The target was the bacterial small ribosomal subunit protein uS3.

Target sequence: MGQKVHPKGFRLGVIENWDSRWFARREYADLLHEDTKIRNFLKKRLYHAGVSKIEIERAANKAKINIHTARPGIVIGKKGAEIEKLKQELSKLTRKESFLNIHEVRRPDLDAQLVGENVALQLERRVAFRRAMKEAVARAMRMGAQGIRIQSAGRLGGSEIARTEWYREGRVPLHTLRADVNYGVAEARTTYGVIGIKVWIFRGEVLTRQEEEQRAALGV

Starting minibinder sequence: DDILVKRSFNQIELLGLSDEQEDELKVLTLIAGQLAKDNPEAYQELENIGLSFARDVLRYIFVGDDTDEGVQKIAQKLKNDLEALIDKIESQ

Structure prediction before any mutation:
């Protein structure tokens, strides 16, 4: 008894923690893999419509997919022809019944993904990167963004050495988790290689849980 | 399902990490959330880790002149904090 190596300490080490963490990691990885597969398919299939985000909600044998797009008419098609094709393609991919909802992005200039894709398109069309980036910042601020950062990385302007440049405007309170920050990532495929574009847009503060509960109680 | 876990996922996504790094941090967050579920002290510590991380993320995006090295330091700190919390809970 007194000579036992501390068995709980030894078993609570990396080995036992790895078994528990490995099982959770695998389960999480399986869910992420399916979500990525759906998102990649939809982004590729609907690229021309401008997809802001794709929300996936799951039930036992059903998947509800919310597609946020700048051009819902393109996604739906005449008399719903295109969205019905999309449903069938998704059902084959997921082997589940799929339910699609299409939502319009009414202010694309405040949508980080769409802003990033627009900048990427301009860079592919050889617009000067500083102009494209500064114009995107200015437009978002004019449309009511409280803060924005846009960042491009790669052979900017065809330079020999890859570098990162960014522009930023606005202010964000640093002491809170209440910031609503919208994020997007896009790529520009130029003759000199790929330029990565990241956009963060601060839209405002979100009420805390306690503040939400206090507000709800007063409104009753 | 856990509000702290969901908030942490959102903050992790703002760093623009590689898929591998992002997944690693999300898995650690899930594990820490599961282990802390019925442990009020551990849950408070998880919340404090999340608050510190969120502040660092917002500073990177909107205030600092941080580079890719700064993003990596933020990510590593979260990893270290989560691993330390997990080890602490499992040693109890």
């Amino acid at each position: 008894m007194g000579q036992k190596v501390h068995p709980k300490g030894f078993r609570l080490g990396v080995i036992e923690n790895w078994d528990s963490r490995w099982f959770a990691r695998r389960e999480y990885a399986d869910l992420l893999h399916e979500d990525t597969k759906i998102r990649n398919f939809l982004k590729k299939r609907l690229y021309h419509a401008g997809v802001s985000k794709i929300e996936i909600e799951r039930a036992a044998n059903k998947a509800k997919i919310n597609i946020h797009t700048a051009r819902p008419g393109i996604v739906i098609g005449k008399k719903g022809a295109e969205i019905e094709k999309l449903k069938q393609e998704l059902s084959k991919l997921t082997r589940k019944e799929s339910f699609l909802n299409i939502h319009e992005v009414r202010r694309p200039d405040l949508d980080a993904q769409l802003v990033g894709e627009n900048v990427a398109l301009q860079l592919e069309r050889r617009v000067a990167f500083r102009r494209a980036m500064k114009e995107a910042v200015a437009r978002a601020m004019r449309m009511g963004a409280q803060g924005i950062r846009i960042q491009s990385a790669g052979r900017l302007g065809g330079s020999e050495i890859a570098r990162t440049e960014w522009y930023r405007e606005g202010r964000v309170p640093l002491h809170t988790l209440r910031a609503d920050v919208n994020y997007g990532v896009a790529e520009a495929r130029t003759t000199y290689g790929v330029i990565g574009i990241k956009v963060w847009i601060f839209r405002g503060e979100v009420l805390t849980r306690q503040e939400e509960e206090q507000r709800a109680a007063l409104g009753v | 399902d856990d509000i702290l876990v969901k908030r942490s996922f959102n903050q992790i996504e703002l760093l623009g990490l590689s898929d591998e790094q992002e997944d690693e941090l999300k898995v650690l967050t899930l594990i820490a959330g599961q282990l802390a579920k019925d442990n009020p002290e551990a849950y408070q510590e998880l919340e404090n880790i999340g608050l510190s991380f969120a502040r660092d993320v917002l500073r990177y995006i909107f205030v600092g002149d941080d580079t890719d090295e700064g993003v990596q330091k933020i990510a590593q700190k979260l990893k270290n904090d989560l691993e330390a919390l997990i080890d602490k809970i499992e040693s109890q």

All structures and outcomes here were computed rather than measured, so read every effect on binding as a prediction.

The first design carried E13Y/E90S. In the starting binder, Glu13 on helix 1 grazed the target's Tyr183, while Glu90 on helix 4 had no stable partner. The modelled interface deteriorated sharply. Tyr13 lay against Tyr183 and Ser90 hydrogen-bonded to the target's Arg21, but the binder shifted and its Phe62 lost a backbone hydrogen bond to the target's Arg168. The local gains apparently did not offset that disturbance, and the starting sequence remained the current lead.

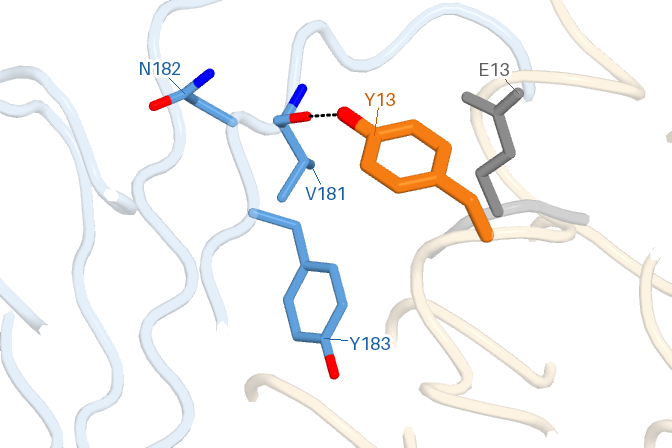
E13Y beside the target's Val181, Asn182 and Tyr183, with the old side chain in gray, the new one in orange and target residues in blue. Here and below, any dashes link polar atoms that lie close in one sampled model; the text counts only contacts that most of the models share.

V27E changed a helix 2 valine that rested against the target's Arg25 and Tyr28. With this single mutation, the modelled interface deteriorated. Glu27 formed a salt bridge with Arg25 and a hydrogen bond to its backbone, but no longer met Tyr28. Nonpolar contact with that ring was probably worth more than the added charge pair.

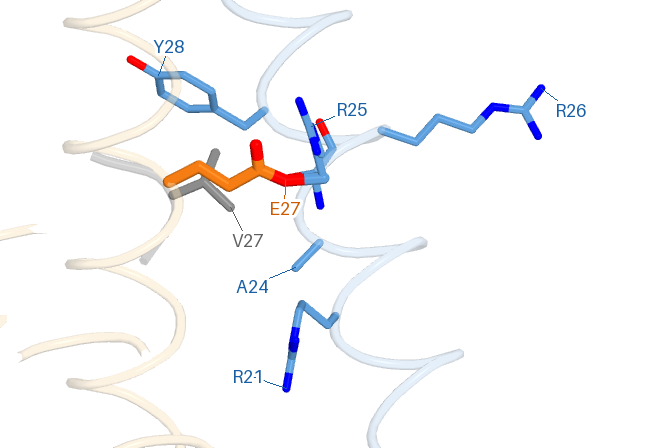
V27E with target residues including Arg21, Arg25 and Tyr28.

In A54I/S91T, the binder's Ala54 on helix 3 had only brushed the target's Leu177, and Ser91 on helix 4 had made no lasting contact. The modelled interface deteriorated relative to the current lead. Ile54 engaged Leu177 more fully and Thr91 just reached the target's Val14, yet the binder's Asp23 left the target's Leu32, and the Phe62 backbone bond to Arg168 was lost. Extra bulk at position 54 may have strained the fit, although the two mutations were not tested apart.

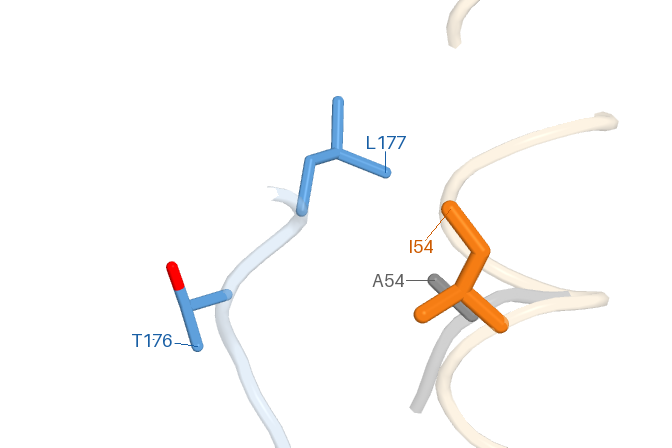
A54I next to the target's Thr176 and Leu177.

Next came F9P/I31Y, at Phe9 on helix 1 and Ile31 on helix 2, neither of which consistently touched the target. A large deterioration of the modelled interface followed. The new residues found no stable partners either, and the binder moved, giving up contacts with the target's Leu32, Tyr28 and Arg168. Proline lacks the amide hydrogen that a helix relies on, so a distorted helix 1 is plausible, though the bulkier Tyr31 may have contributed.

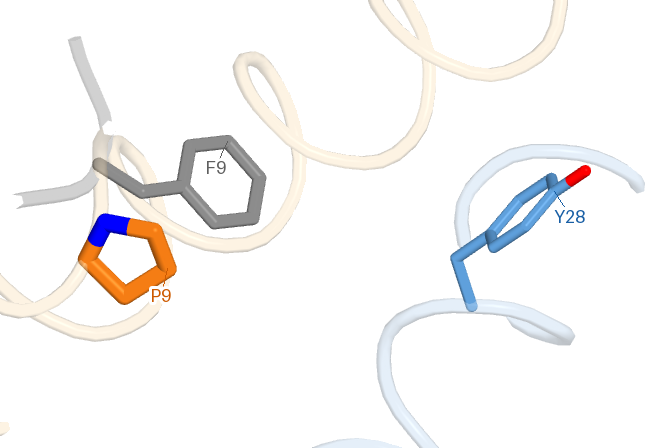
F9P shown with the target's Tyr28.

F62D replaced a helix 3 phenylalanine that sat among the target's Ile148, Val172, Val181 and Phe202, with its backbone bonded to Arg168. The modelled interface deteriorated severely. Asp62 kept that bond, added a salt bridge to Arg168 and touched Leu174, but abandoned the hydrophobic cluster. The binder's Leu14, Ile61 and Val63 also lost contacts. This suggests that the ring anchored a wider region, a job that a short, charged side chain could not do.

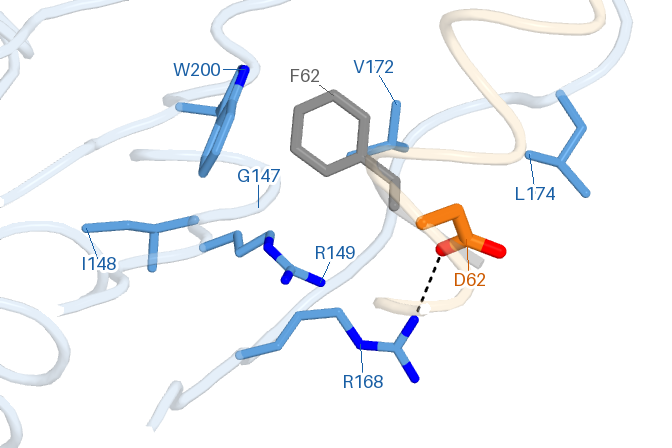
F62D amid target residues including Ile148, Arg168, Val172 and Leu174.

I3Q/V63E altered Ile3 on helix 1, which had no regular target contact, and Val63 on helix 3, which leaned on the target's Leu174 and bonded to Arg168 through its backbone. The modelled interface was essentially unchanged, so the current lead stayed. Gln3 remained unengaged, and Glu63 still met Leu174 but lacked the backbone bond. Elsewhere, the binder's Asp87 gained a salt bridge to the target's Arg21 while Asp23 lost its contact with Leu32, so gains and losses may have cancelled.

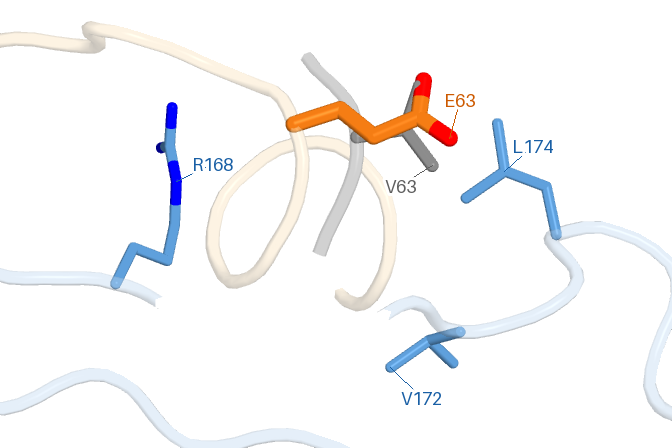
V63E near the target's Arg168, Val172 and Leu174.

L30Q/I61Y involved Leu30 on helix 2, which lay against the target's Tyr28, and Ile61 on helix 3, which lay against Arg149 and Trp200. Here the modelled interface deteriorated greatly. The binder could not be placed reliably, leaving no new contacts to interpret. Altering nonpolar contacts on both helices may have removed too much support, but the share of each mutation is unknown.

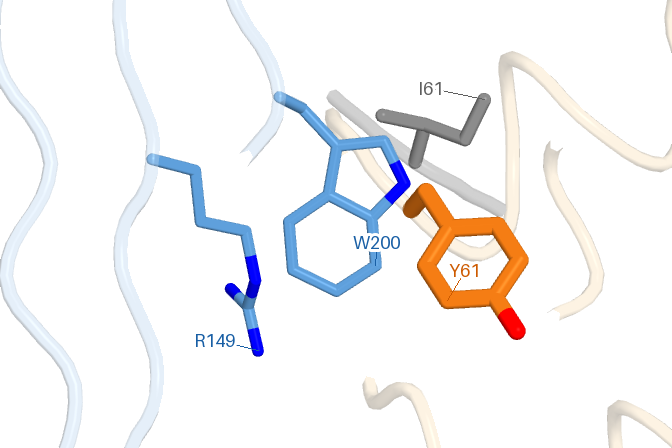
I61Y with the target's Arg149 and Trp200.

K26T/V63N paired a mutation at Lys26, a helix 2 residue without a steady partner, with another at Val63, the neighbour of the target's Leu174 and Arg168. The modelled interface deteriorated steeply. No dependable arrangement of the complex emerged, so contacts cannot explain the result. Since glutamate had been tolerated at position 63, polarity alone is an unlikely cause; the weak helix-forming tendencies of asparagine and threonine are one possibility.

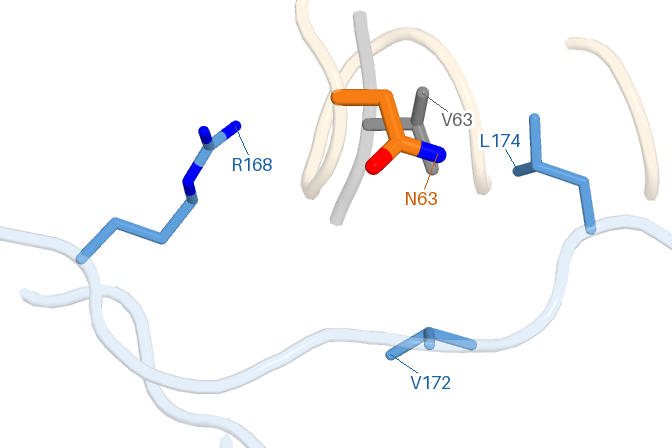
V63N alongside the target's Arg168, Val172 and Leu174.

R7H exchanged a helix 1 arginine that had no persistent contact with the target. It left the modelled interface about the same and was not kept. His7 settled against the target's Arg178. Elsewhere, the binder's Lys26 took over from Asp23 against the target's Leu32, and its Ile86 reached Arg21. These rearrangements seem to have been worth little overall.

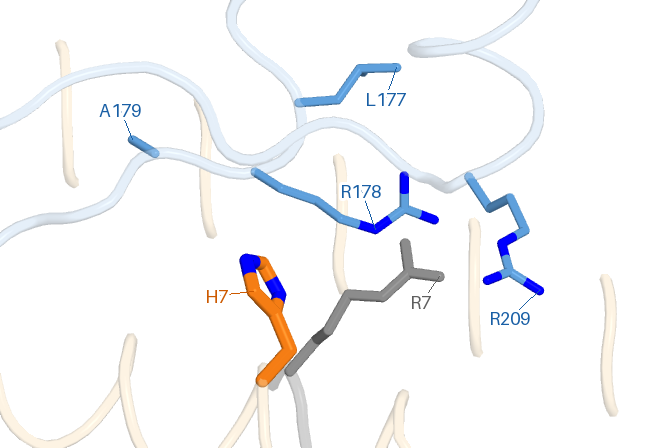
R7H with the target's Leu177, Arg178, Ala179 and Arg209.

Both mutations in L58A/V63F fell on helix 3, where Leu58 contacted the target's Ala179 and Val63 contacted Leu174 and Arg168. Together they made the modelled interface deteriorate. Ala58 met the target's Val172 instead, Phe63 only skimmed the valine's former partners, and the binder's Leu14 and Phe62 lost Tyr183 and Val181, respectively. Shrinking one side chain while enlarging another probably spoiled the fit of the helix.

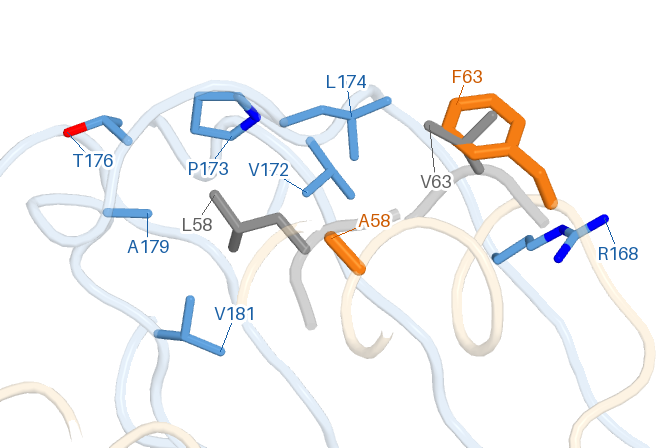
L58A/V63F among target residues including Arg168, Val172, Leu174 and Ala179.

L58Q changed only the leucine beside the target's Ala179. The modelled interface deteriorated. Gln58 touched the target's Pro173 and hydrogen-bonded to the backbone of Leu174 and Thr176, but the binder shifted, separating its Leu14 from Tyr183 and its Gly64 from Arg168. Satisfying the polar amide may have drawn the binder away from a better position.

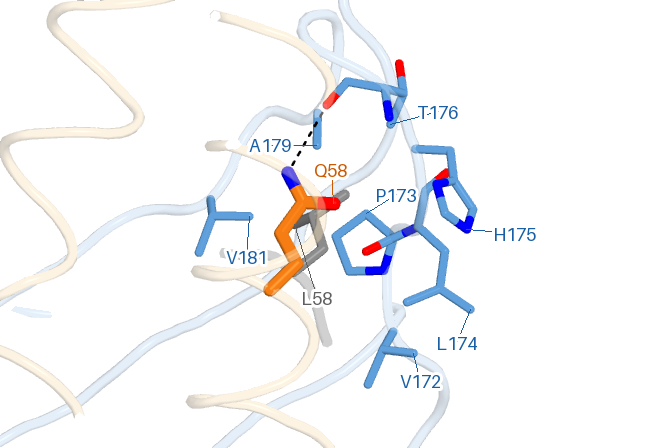
L58Q with target residues including Pro173, Leu174, Thr176 and Ala179.

D23I/D66F replaced two binder aspartates: Asp23 on helix 2, which sat against the target's Leu32, and Asp66 in the loop after helix 3, which grazed Arg149. The modelled interface improved greatly, and this design became the current lead. Ile23 spanned the target's Ala29, Leu32 and His33, while Phe66 lay against Arg149 and Trp200. The binder's Gly64 also gained a backbone hydrogen bond to Arg149, and its Phe9 and Arg59 reached Leu32 and Leu174, respectively. Both mutations traded a charge that is costly to bury for nonpolar surface, which likely helped, although neither can be credited alone.

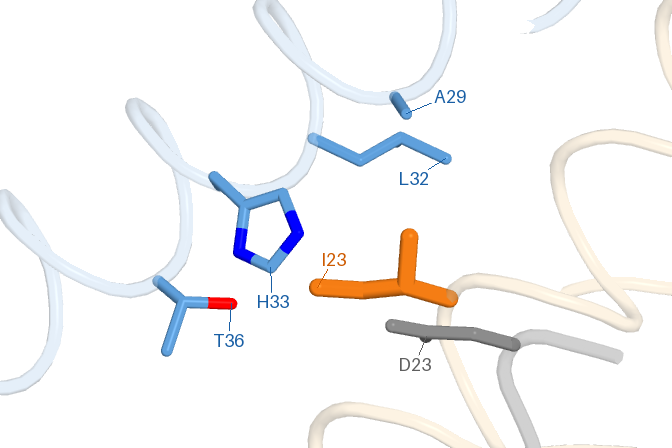
D23I beside the target's Ala29, Leu32, His33 and Thr36.

On that background, S8I/Q11F altered helix 1, where Ser8 had no stable contact and Gln11 just reached the target's Ala179. The modelled interface improved, and both mutations were carried forward. Phe11 rested on the target's Leu177, with Ile8 lightly touching the same residue. Further contacts appeared from the binder's Arg7, Asp19 and Leu51 to Leu177, Thr36 and Thr176, respectively. The pair probably gave the leucine on this target loop a more complete nonpolar cover.

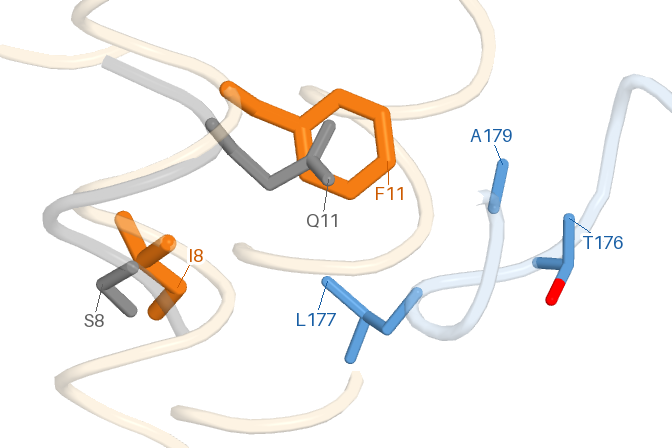
S8I/Q11F near the target's Thr176, Leu177 and Ala179.

L35E/I61S changed Leu35 on helix 2, which lacked a regular partner, and Ile61, which contacted the target's Arg149 and Trp200 and now made backbone hydrogen bonds to Arg149 and Arg168. The modelled interface deteriorated sharply. Ser61 still touched Trp200 and hydrogen-bonded to it, but kept only the backbone bond with Arg149 and lost Arg168, while Glu35 brushed the target's Arg21. Hydrogen bonds from the binder's Arg55 to His175 and Gly64 to Arg168 also disappeared. Serine was perhaps too small to fill the site, though Glu35 may also have unsettled the binder.

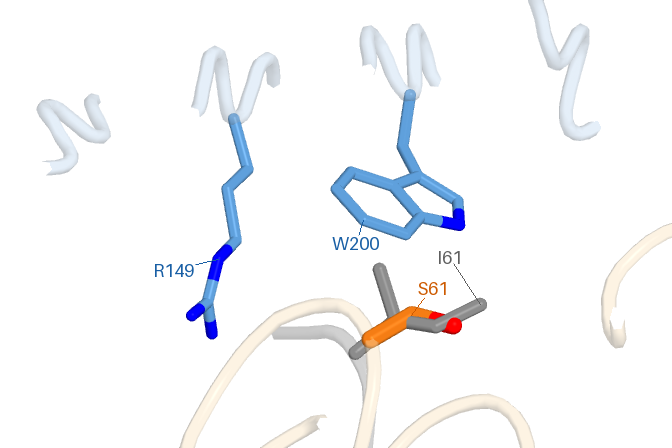
I61S next to the target's Arg149 and Trp200.

In Q34H/L58F, Gln34 on helix 2 had made glancing contact with the target's Tyr28, and Leu58 had been sitting against Leu174 and Ala179. This pair caused the modelled interface to deteriorate. His34 stayed marginal, while Phe58 reached the target's Val172, Ala179 and Val181. Meanwhile, the binder's Phe62 lost Val181 and Trp200, and its Arg55 lost the bond to His175. The new ring may have competed with Phe62 for space.

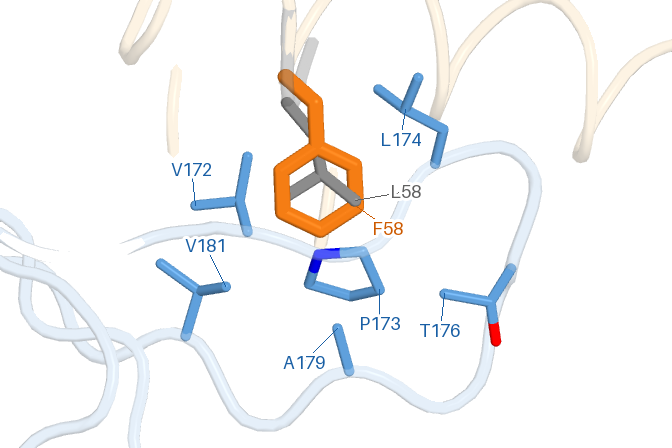
L58F among target residues including Val172, Leu174, Ala179 and Val181.

I31V shortened a helix 2 isoleucine that, in the current lead, touched the target's Arg25 and Tyr28. The modelled interface held roughly steady, and isoleucine was retained. Val31 met the same partners, suggesting that the extra carbon mattered little.

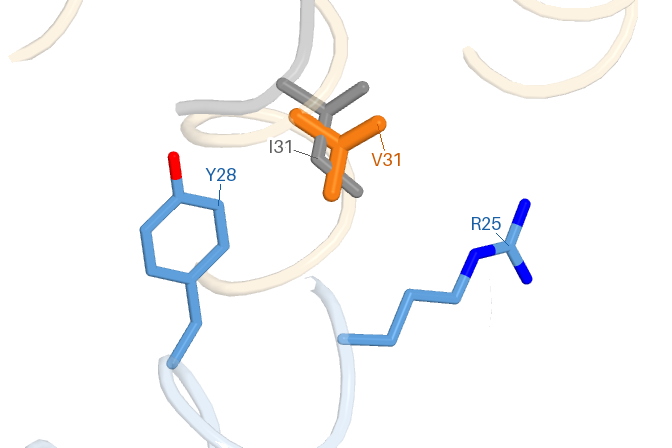
I31V beside the target's Arg25 and Tyr28.

Y60E replaced a helix 3 tyrosine that was by then only in faint contact with the target's Arg149. The modelled interface improved, making this design the current lead. Glu60 was similarly peripheral, but the binder's Asp65 gained a backbone hydrogen bond to Arg149. A negative charge near that arginine may have been favorable, or the adjoining loop may have settled better; the direct contacts of Glu60 do not explain the gain.

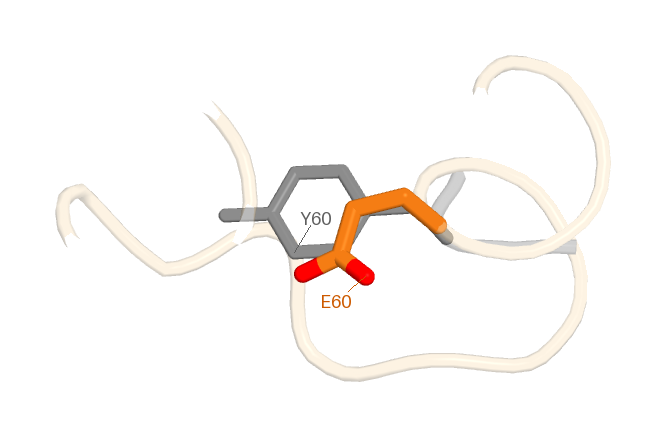
Y60E on the binder, with no target residue near enough to be drawn.

The best design overall combined S8I/Q11F/D23I/Y60E/D66F. Its modelled interface was greatly improved over the start and was predicted with confidence.

Final minibinder sequence: DDILVKRIFNFIELLGLSDEQEIELKVLTLIAGQLAKDNPEAYQELENIGLSFARDVLREIFVGDFTDEGVQKIAQKLKNDLEALIDKIESQ

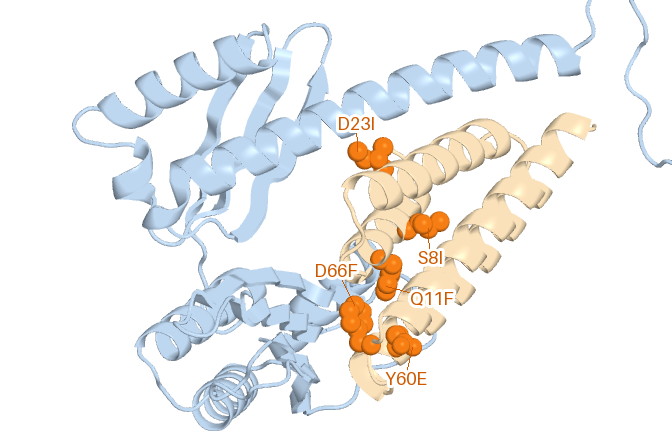
The whole final complex, with the target in pale blue, the binder in pale orange and side chains that differ from the start as orange spheres.

Against this target, the predictions favored well-fitted nonpolar side chains backed by main-chain hydrogen bonds. At the centre, the binder's aromatic Phe62 faced the target's Ile148, Val172, Val181 and Trp200, accompanied by the binder's Leu14, Ile61 and Phe66. The backbone of binder residues 61 to 65 bonded to the target's Arg149 and Arg168, and glutamate was preferred to tyrosine at neighbouring position 60. Leucine suited position 58, where designs with smaller, polar or aromatic replacements all fared worse.

On either side, the favored designs covered the target's Leu177 with hydrophobic residues such as Phe11 and Leu51, and met the target's helical surface from Arg25 to His33 with aliphatic residues at positions 23, 27, 30 and 31, the last accepting isoleucine or valine. The predictions argued against acidic residues at binder positions 27 and 62 and, less directly, against proline in helix 1, extra bulk at 54, and serine or tyrosine at 61. Above all, they disfavored adding a salt bridge or hydrogen bond at the cost of an existing hydrophobic contact.